# Mutating a nanobody against an anti-sigma-B factor antagonist

The target is the anti-sigma-B factor antagonist from Desulfovibrionaceae.

Target sequence: MSATVRPETNLVASQADAFKSHLKEALSESPGELTVDLSGVTAVDSVGLGVLIAAHNTLAKQGGALRLENVPGDILKLLRAMRLDRHFHVNA

Starting nanobody, numbered sequentially along the chain: QLQLVESGGGLVQAGGSLRLSCTASGSLLLIGWFRQGPGKEREFVAYILTVNGSPYYADSVKGRFTISRDNAKNTLYLQMNSLKSEDTAVYYCAAYKTLSPADGVWGKGTRVTVSS

The predicted pose of the binder on its target:
């Protein structure tokens, strides 16, 4: 069973605490998989990416996975070009 | 205003070494190197994620090139060893503030020529 978090805001420094709180709640209820729905997200900065990497690392230690869904096309292209999709399960 | 200035390119014999540098400051998501060879598309070489300092390399350069950053000098380095003729290219420093291609800033490039 997986949980889904949908930030509905950009994953940037000003929104990071709210996003962390949503992830923490989902992880506390969580089976081994967490999905982050990036619908409507147009920017991810270093703080936002750091939150995603930390969640991935936590899930991986528990034998689980982090999935990114509904990734906007231009963000998806950069993730793949920079081989960052090796850290996450990434879908459009 | 972010500006990227590359240096260190030149002519070198195959098997030789060069070190490229790039000055850049500010809050960045990633900073790294791309290259464009004669008649080829621009390709990724190496970058550092600033959040954790992790380096990433293209398969074609892994084991031969080392990327590093001196935070005190705001300088990114690319140490290129065991150079091959196929490494001949213009090397560009590039930095991104977010995971958006529109946020990419590019230097003018520095030419590396590897002779046989």
């Amino acid at each position: 069973m997986s949980a889904t978090v949908r930030p509905e805001t950009n994953l940037v420094a000003s929104q990071a605490d709210a996003f962390k709180s949503h992830l923490k709640e989902a992880l506390s209820e969580s089976p081994g998989e967490l999905t982050v729905d990036l619908s409507g997200v147009t920017a991810v900065d270093s703080v936002g990416l750091g939150v995603l990497i930390a969640a991935h690392n936590t899930l991986a230690k528990q034998g689980g996975a982090l999935r990114l869904e509904n990734v906007p096309g231009d963000i998806l292209k950069l993730l793949r070009a920079m081989r960052l999709d090796r850290h996450f399960h990434v879908n459009a | 205003q972010l500006q990227l200035v590359e240096s260190g390119g030149g002519l070198v014999q195959a098997g030789g070494s060069l070190r490229l540098s790039c000055t850049a400051s500010g809050s960045l998501l990633l900073i790294g190197w791309f290259r464009q060879g004669p008649g080829k598309e621009r390709e990724f070489v190496a970058y550092i994620l600033t959040v954790n300092g992790s380096p990433y390399y293209a398969d074609s350069v892994k084991g031969r090139f080392t990327i590093s950053r001196d935070n005190a000098k705001n300088t990114l380095y690319l140490q290129m060893n065991s150079l091959k003729s196929e490494d001949t290219a213009v090397y560009y420093c590039a930095a991104y503030k977010t995971l958006s291609p529109a946020d990419g800033v590019w230097g003018k490039g520095t030419r590396v020529t590897v002779s046989s």

All structures and binding changes here are computed predictions, not laboratory measurements.

## 1. Y47F and T98Y

The nanobody's Tyr47 packs against target Met82 and hydrogen-bonds to its backbone, while Thr98 rests on target Ala43, Val44 and Asp45. Mutating both is predicted to impair binding, so the starting design remains the running best.

The variant has no reliable placement on the target. Phenylalanine lacks tyrosine's hydrogen-bonding hydroxyl, and a ring at 98 may crowd the target loop; either could be responsible.

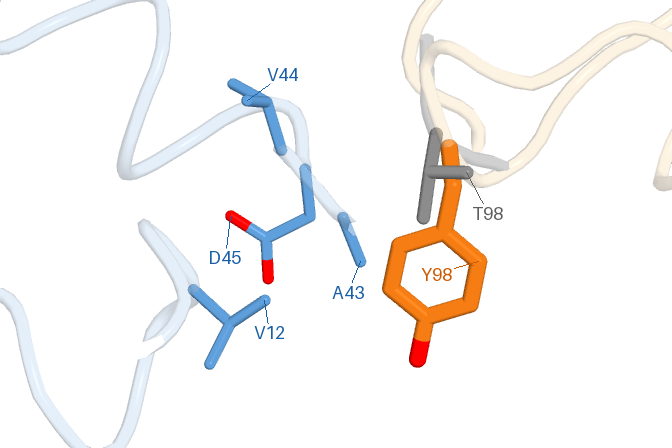
T98Y beside target Val12, Ala43, Val44 and Asp45, with the old side chain gray, the new one orange and target residues blue. Only one of the repeated predictions is pictured each time, with dashes for its possible hydrogen bonds; only those that persist from model to model count as bonds in the text.

## 2. S100N

Ser100 only grazes target Asp74 and Leu78. Asparagine is favored by the calculation and joins the running best.

Asn100 hydrogen-bonds to the backbone of target Thr42. Its longer amide side chain probably reaches a loop that serine cannot.

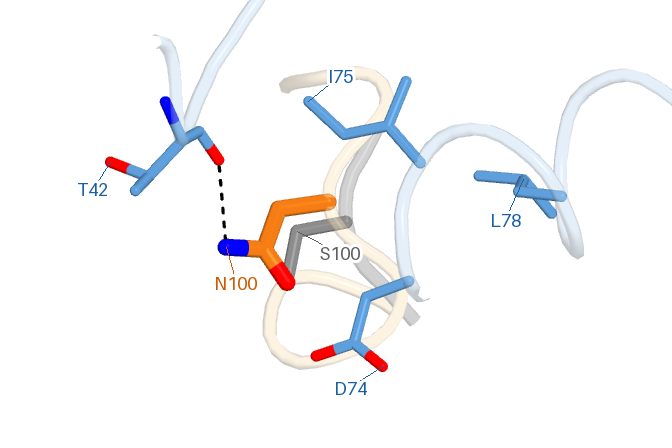
S100N with target Thr42, Asp74, Ile75 and Leu78.

## 3. L30G and Y96F

Leu30 lies against target Met82, and Tyr96 against target Leu78. The calculation disfavors this pair, which is dropped.

No dependable complex emerges. Glycine removes a hydrophobic side chain and loosens the backbone, plausibly a greater disturbance than losing a hydroxyl at 96, but the effects are not separated.

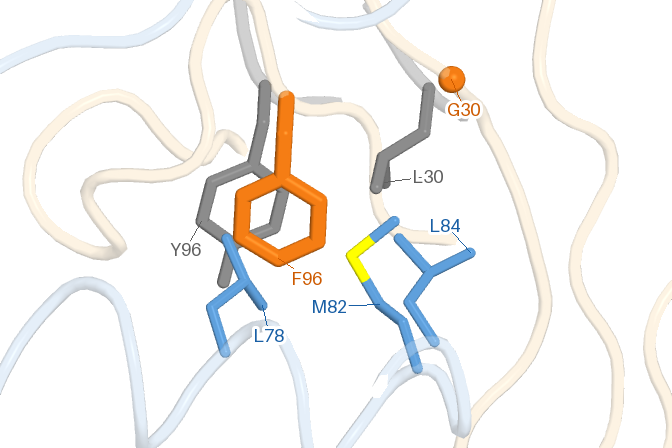
Y96F and L30G with target Leu78, Met82 and Leu84.

## 4. K97P

Lys97 makes only glancing contact with target Val44, Asp45 and Ser46. Predicted binding is essentially unchanged with proline, and the running best keeps lysine.

Pro97 still brushes Asp45 and Ser46. Elsewhere, nanobody Leu29 gains packing against target Asp45, and nanobody Lys62 is no longer near the like-charged target Arg86. The lysine at 97 seems to contribute little.

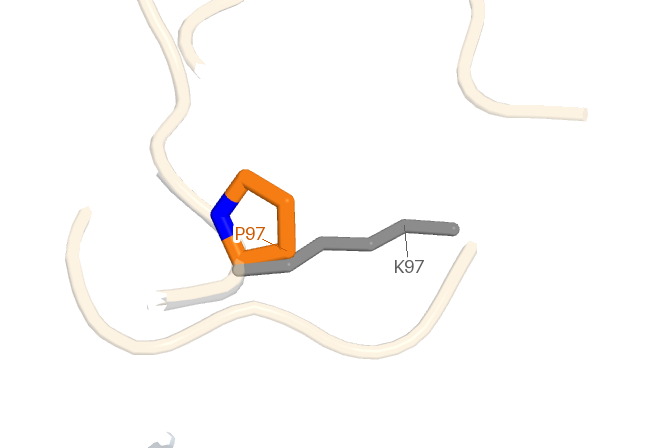
K97P, with no target residue close enough to be drawn.

## 5. Y47F and N100H

Tyr47 and Asn100 hydrogen-bond to the target backbone at Met82 and Thr42, respectively. Replacing both is strongly disfavored by the calculation, and neither mutation is kept.

The binding geometry becomes uncertain. Phenylalanine cannot supply a hydroxyl bond, and histidine's ring may fit poorly where the amide sat, so both attachments could suffer together.

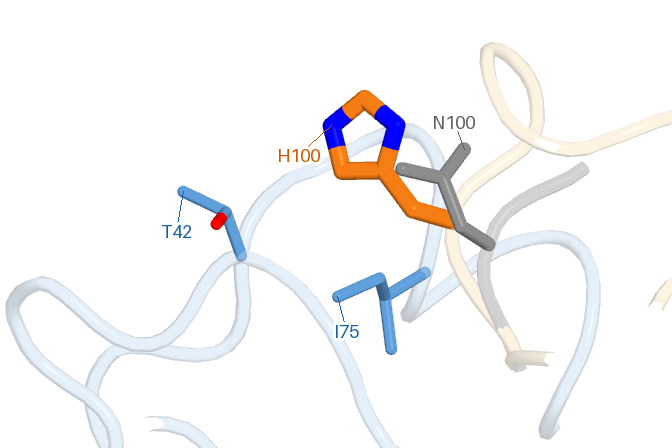
N100H with target Thr42 and Ile75.

## 6. L29S and N100L

Leu29 packs against target Ser46 and Leu49, while Asn100 bonds to the target's Thr42 backbone. This variant is predicted to impair binding severely and is discarded.

Its contacts cannot be assigned reliably. Serine probably gives up hydrophobic contact with the target helix, and leucine's side chain cannot replace an amide's hydrogen bond.

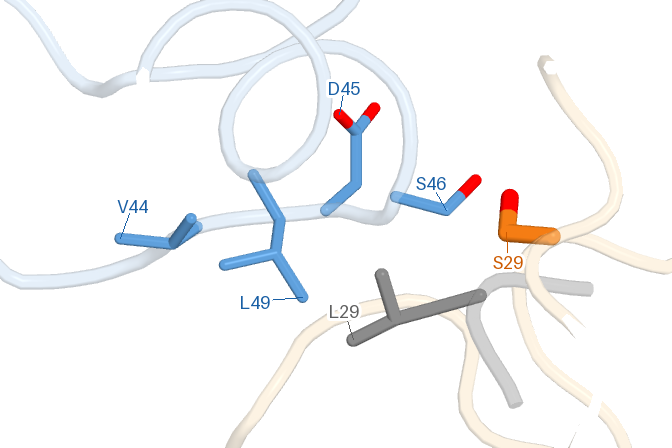
L29S with target Val44, Asp45, Ser46 and Leu49.

## 7. Y47W

Tyr47 engages target Met82 through both packing and a hydrogen bond. Tryptophan is disfavored by the calculation, so tyrosine stays.

The nanobody is no longer placed with confidence. Indole is larger and holds its hydrogen-bond donor elsewhere, suggesting that an aromatic ring alone is insufficient. Both variants containing Y47F fit this reading.

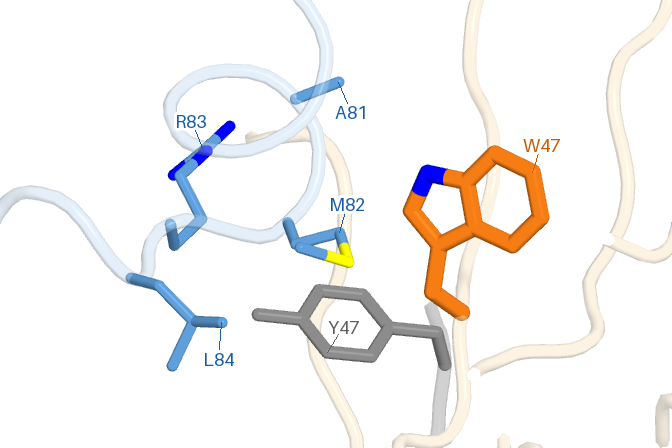
Y47W with target Ala81, Met82, Arg83 and Leu84.

## 8. K97L and T98S

Lys97 skims the target, whereas Thr98 sits against its Ala43, Val44 and Asp45. Together the mutations are predicted to impair binding and are set aside.

Leu97 lightly touches target Asp45 and Ser46, and Ser98 retains packing only with Asp45. Losing threonine's methyl group may explain the decline, though leucine could contribute.

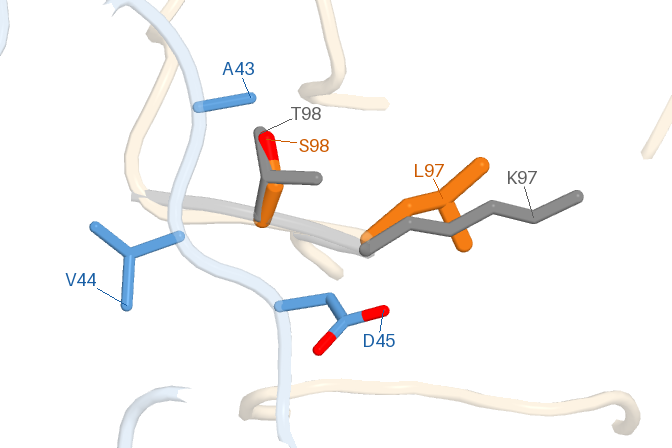
T98S and K97L with target Ala43, Val44 and Asp45.

## 9. V51T

Val51 is in marginal contact with target Ser46, Gly50 and Ile53. The calculation disfavors threonine, leaving the running best unchanged.

Thr51 packs against target Ser46 and Leu49, and nanobody Lys62 no longer approaches target Arg86. These contacts do not explain the loss, although partly burying a hydroxyl may carry a cost.

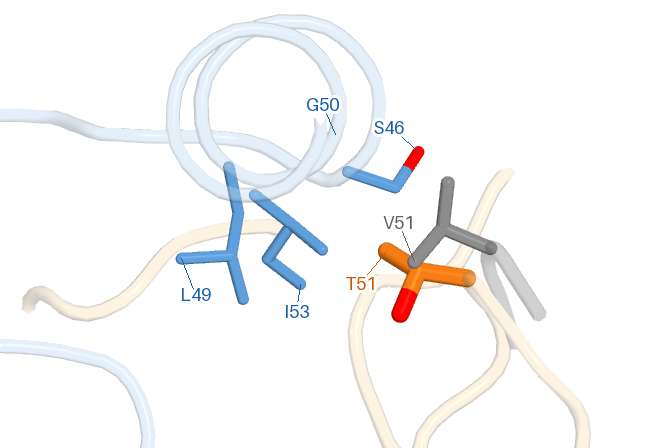
V51T with target Ser46, Leu49, Gly50 and Ile53.

## 10. Y47W and T98S

Tyr47 holds target Met82, and Thr98 covers the target loop from Ala43 to Asp45. The combination is predicted to impair binding greatly and is not retained.

No trustworthy arrangement results. The decline exceeds that of Y47W alone, suggesting that trimming Thr98 adds its own penalty.

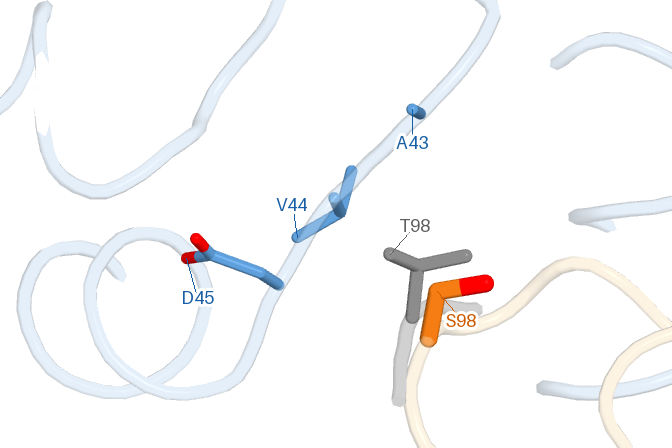
T98S with target Ala43, Val44 and Asp45.

## 11. L30D

Leu30 packs around target Met82 alongside the nanobody's Phe34, Phe44 and Tyr47. Aspartate is heavily disfavored by the calculation, and leucine remains.

The modelled complex is too uncertain to interpret. A likely cause is the cost of stripping water from a charged carboxylate to place it in a hydrophobic cluster.

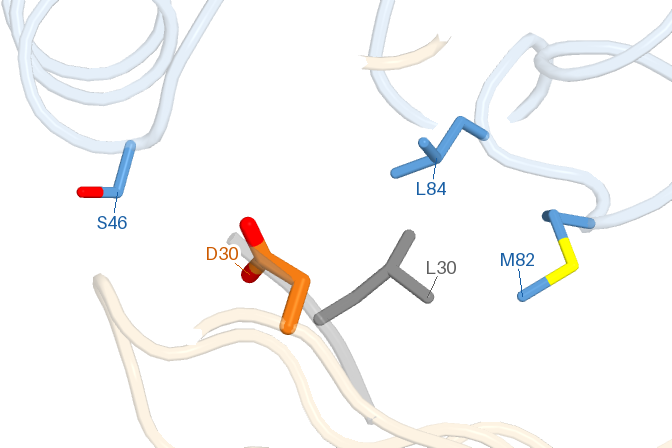
L30D, laid onto the earlier design's pose, with target Ser46, Met82 and Leu84.

## 12. P55T and N100S

Pro55 has no consistent target contact, while Asn100 bonds to the backbone of target Thr42. The calculation disfavors the pair, so neither is carried forward.

The variant lacks a reliable binding mode. Restoring serine presumably undoes the earlier gain at 100; the effect of Thr55 is unknown.

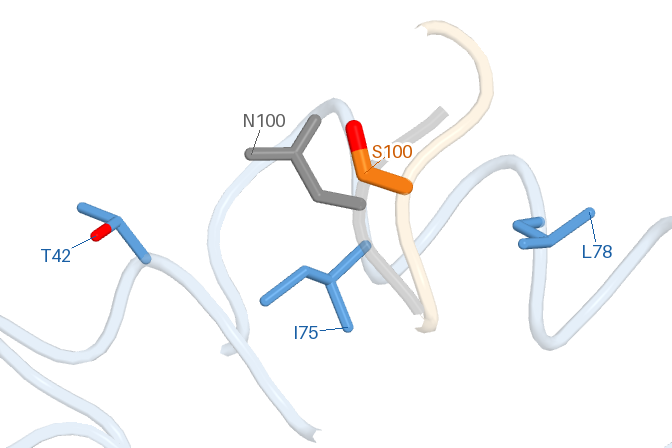
N100S with target Thr42, Ile75 and Leu78.

## 13. P55K and P101Y

Pro55 makes no lasting contact, and Pro101 rests against target Asp74. This variant is predicted to improve binding greatly and becomes the running best.

Tyr101 forms a backbone-to-backbone hydrogen bond with target Asp74 and packs against target Lys77 and Leu78, while Lys55 finds no steady partner. Nanobody Leu29 gains packing against target Asp45 as Thr98 loses it, and Asn100 loses its bond to target Thr42. Position 101 is the likelier contributor, since tyrosine offers a broad ring and the backbone NH that proline lacks, but this pair alone cannot establish that.

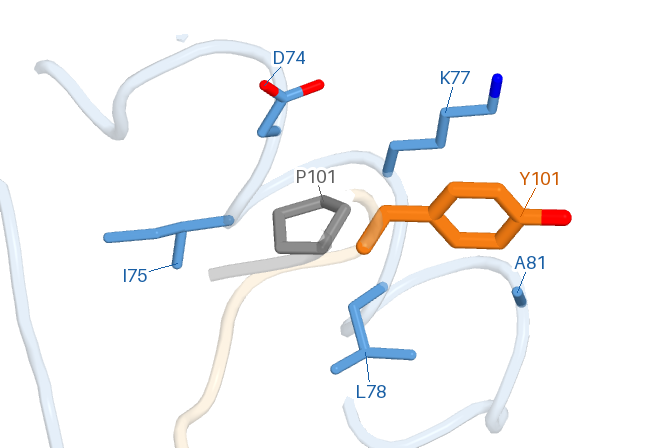
P101Y with target Asp74, Ile75, Lys77, Leu78 and Ala81.

## 14. Y101P

Tyr101 bonds to target Asp74 and lies across Lys77 and Leu78 on the same helix. Restoring proline while keeping Lys55 is predicted to impair binding, so tyrosine stays.

Pro101 packs against Asp74 again. The nanobody also regains Thr98 packing with target Asp45 and hydrogen bonds from Tyr56 to target His87 and Asn100 to target Thr42. These apparently do not compensate, and the reversal isolates a benefit from Tyr101.

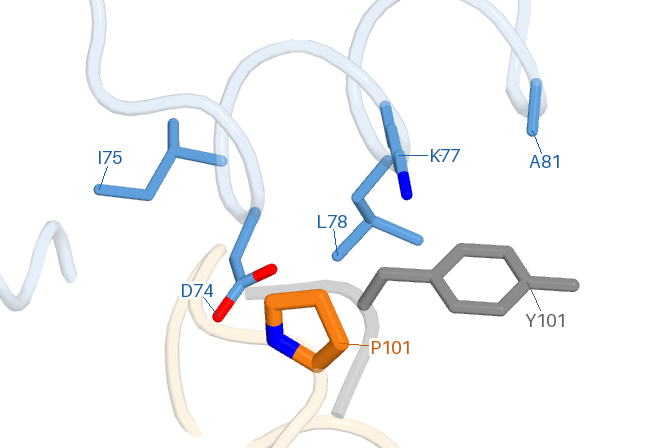
Y101P with target Asp74, Ile75, Lys77, Leu78 and Ala81.

## 15. T98H and Y101N

Thr98 now only brushes target Val44, Asp45 and Leu78, while Tyr101 engages target Asp74, Lys77 and Leu78. The calculation strongly disfavors these mutations, and both are dropped.

No convincing placement is found. Asparagine retains a backbone NH but lacks the ring, hinting that packing matters at 101, although histidine may also crowd the target loop.

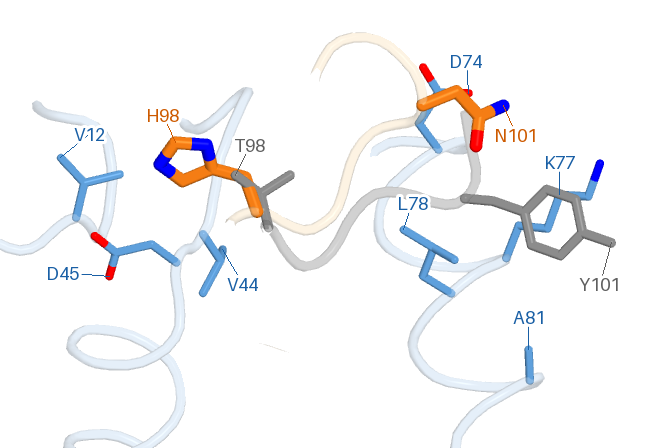
T98H and Y101N with target Val12, Val44, Asp45, Asp74, Lys77, Leu78 and Ala81.

## 16. T50Y and K97P

Thr50 grazes target Ser46, and Lys97 grazes target Asp45 and Ser46. The pair is favored by the calculation, and both enter the running best.

Tyr50 still scarcely meets Ser46, and Pro97 has no persistent target contact, so the contacts do not explain the gain. An effect on loop shape is possible. K97P alone was neutral in an earlier background, which leaves open whether Tyr50 acts alone or with it.

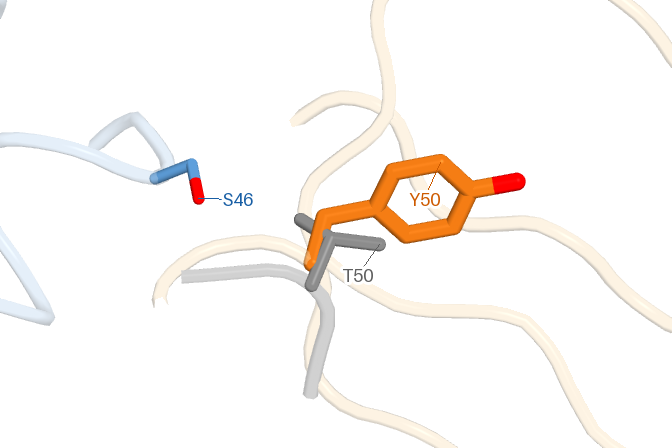
T50Y with target Ser46.

## 17. Y101G and A102S

Tyr101 bonds to target Asp74 and covers target Lys77 and Leu78, while Ala102 just reaches Asp74. Changing both is predicted to impair binding sharply, and the running best stands.

The resulting complex is uncertain. Glycine removes the ring and adds flexibility, a plausible cause given the other replacements of Tyr101, though Ser102 may share responsibility.

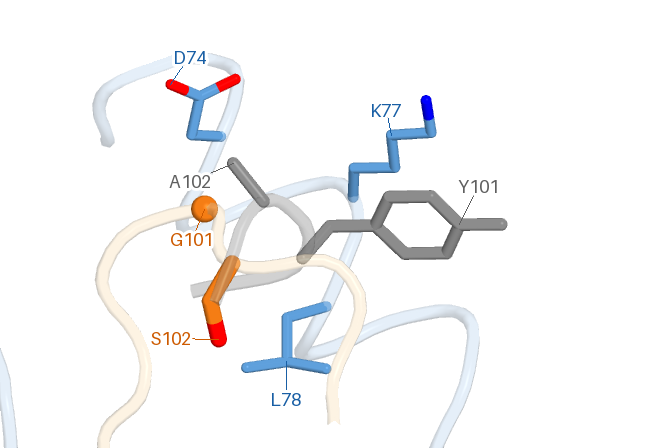
Y101G and A102S with target Asp74, Lys77 and Leu78.

## What this target wants from a binder

The overall best is variant 16, carrying T50Y, P55K, K97P, S100N and P101Y. It is strongly favored by the calculation over the start, and its interface is predicted with moderate confidence.

Final sequence: QLQLVESGGGLVQAGGSLRLSCTASGSLLLIGWFRQGPGKEREFVAYILYVNGSKYYADSVKGRFTISRDNAKNTLYLQMNSLKSEDTAVYYCAAYPTLNYADGVWGKGTRVTVSS

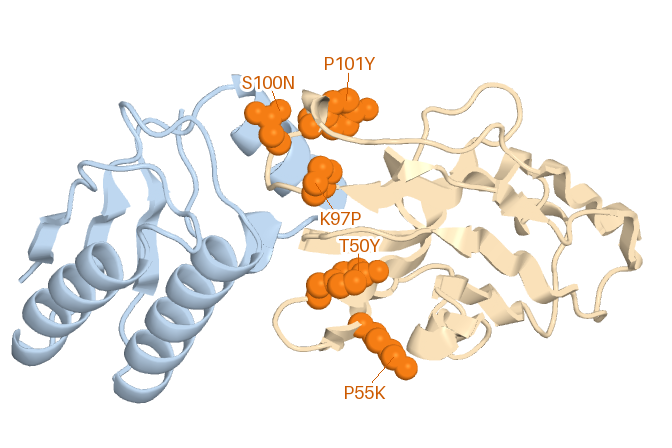
The whole final complex, with the target pale blue, the nanobody pale orange and side chains that differ from the start as orange spheres.

The predictions favor hydrophobic side chains around target Met82, supplied by Leu30, Phe34 and Tyr47, with the tyrosine also bonding to its backbone. Nearby, Phe44 packs against target Arg83. At the target's Ser46 helix, they favor the nanobody's aliphatic Leu29, Leu49 and Val51.

Target Leu78 is covered by the nanobody's Tyr96, Leu99 and Tyr101. Leu99 also packs against target Val44, Ile75 and Leu79, and backbone-to-backbone bonds join Leu99 to Val44 and Tyr101 to target Asp74. Tyrosine at 101 is the best-supported gain. Threonine at 98 and asparagine at 100 are preferred before Tyr101 arrives, though their contacts then fade, and Tyr50 with Pro97 is favored for unclear reasons.

The predictions argue against charge at 30, tryptophan at 47, threonine at 51 and removing the ring at 101. Paired mutations also caution, less conclusively, against shrinking Leu29 or Leu30, removing the Tyr47 hydroxyl, or placing a bulky ring at 98.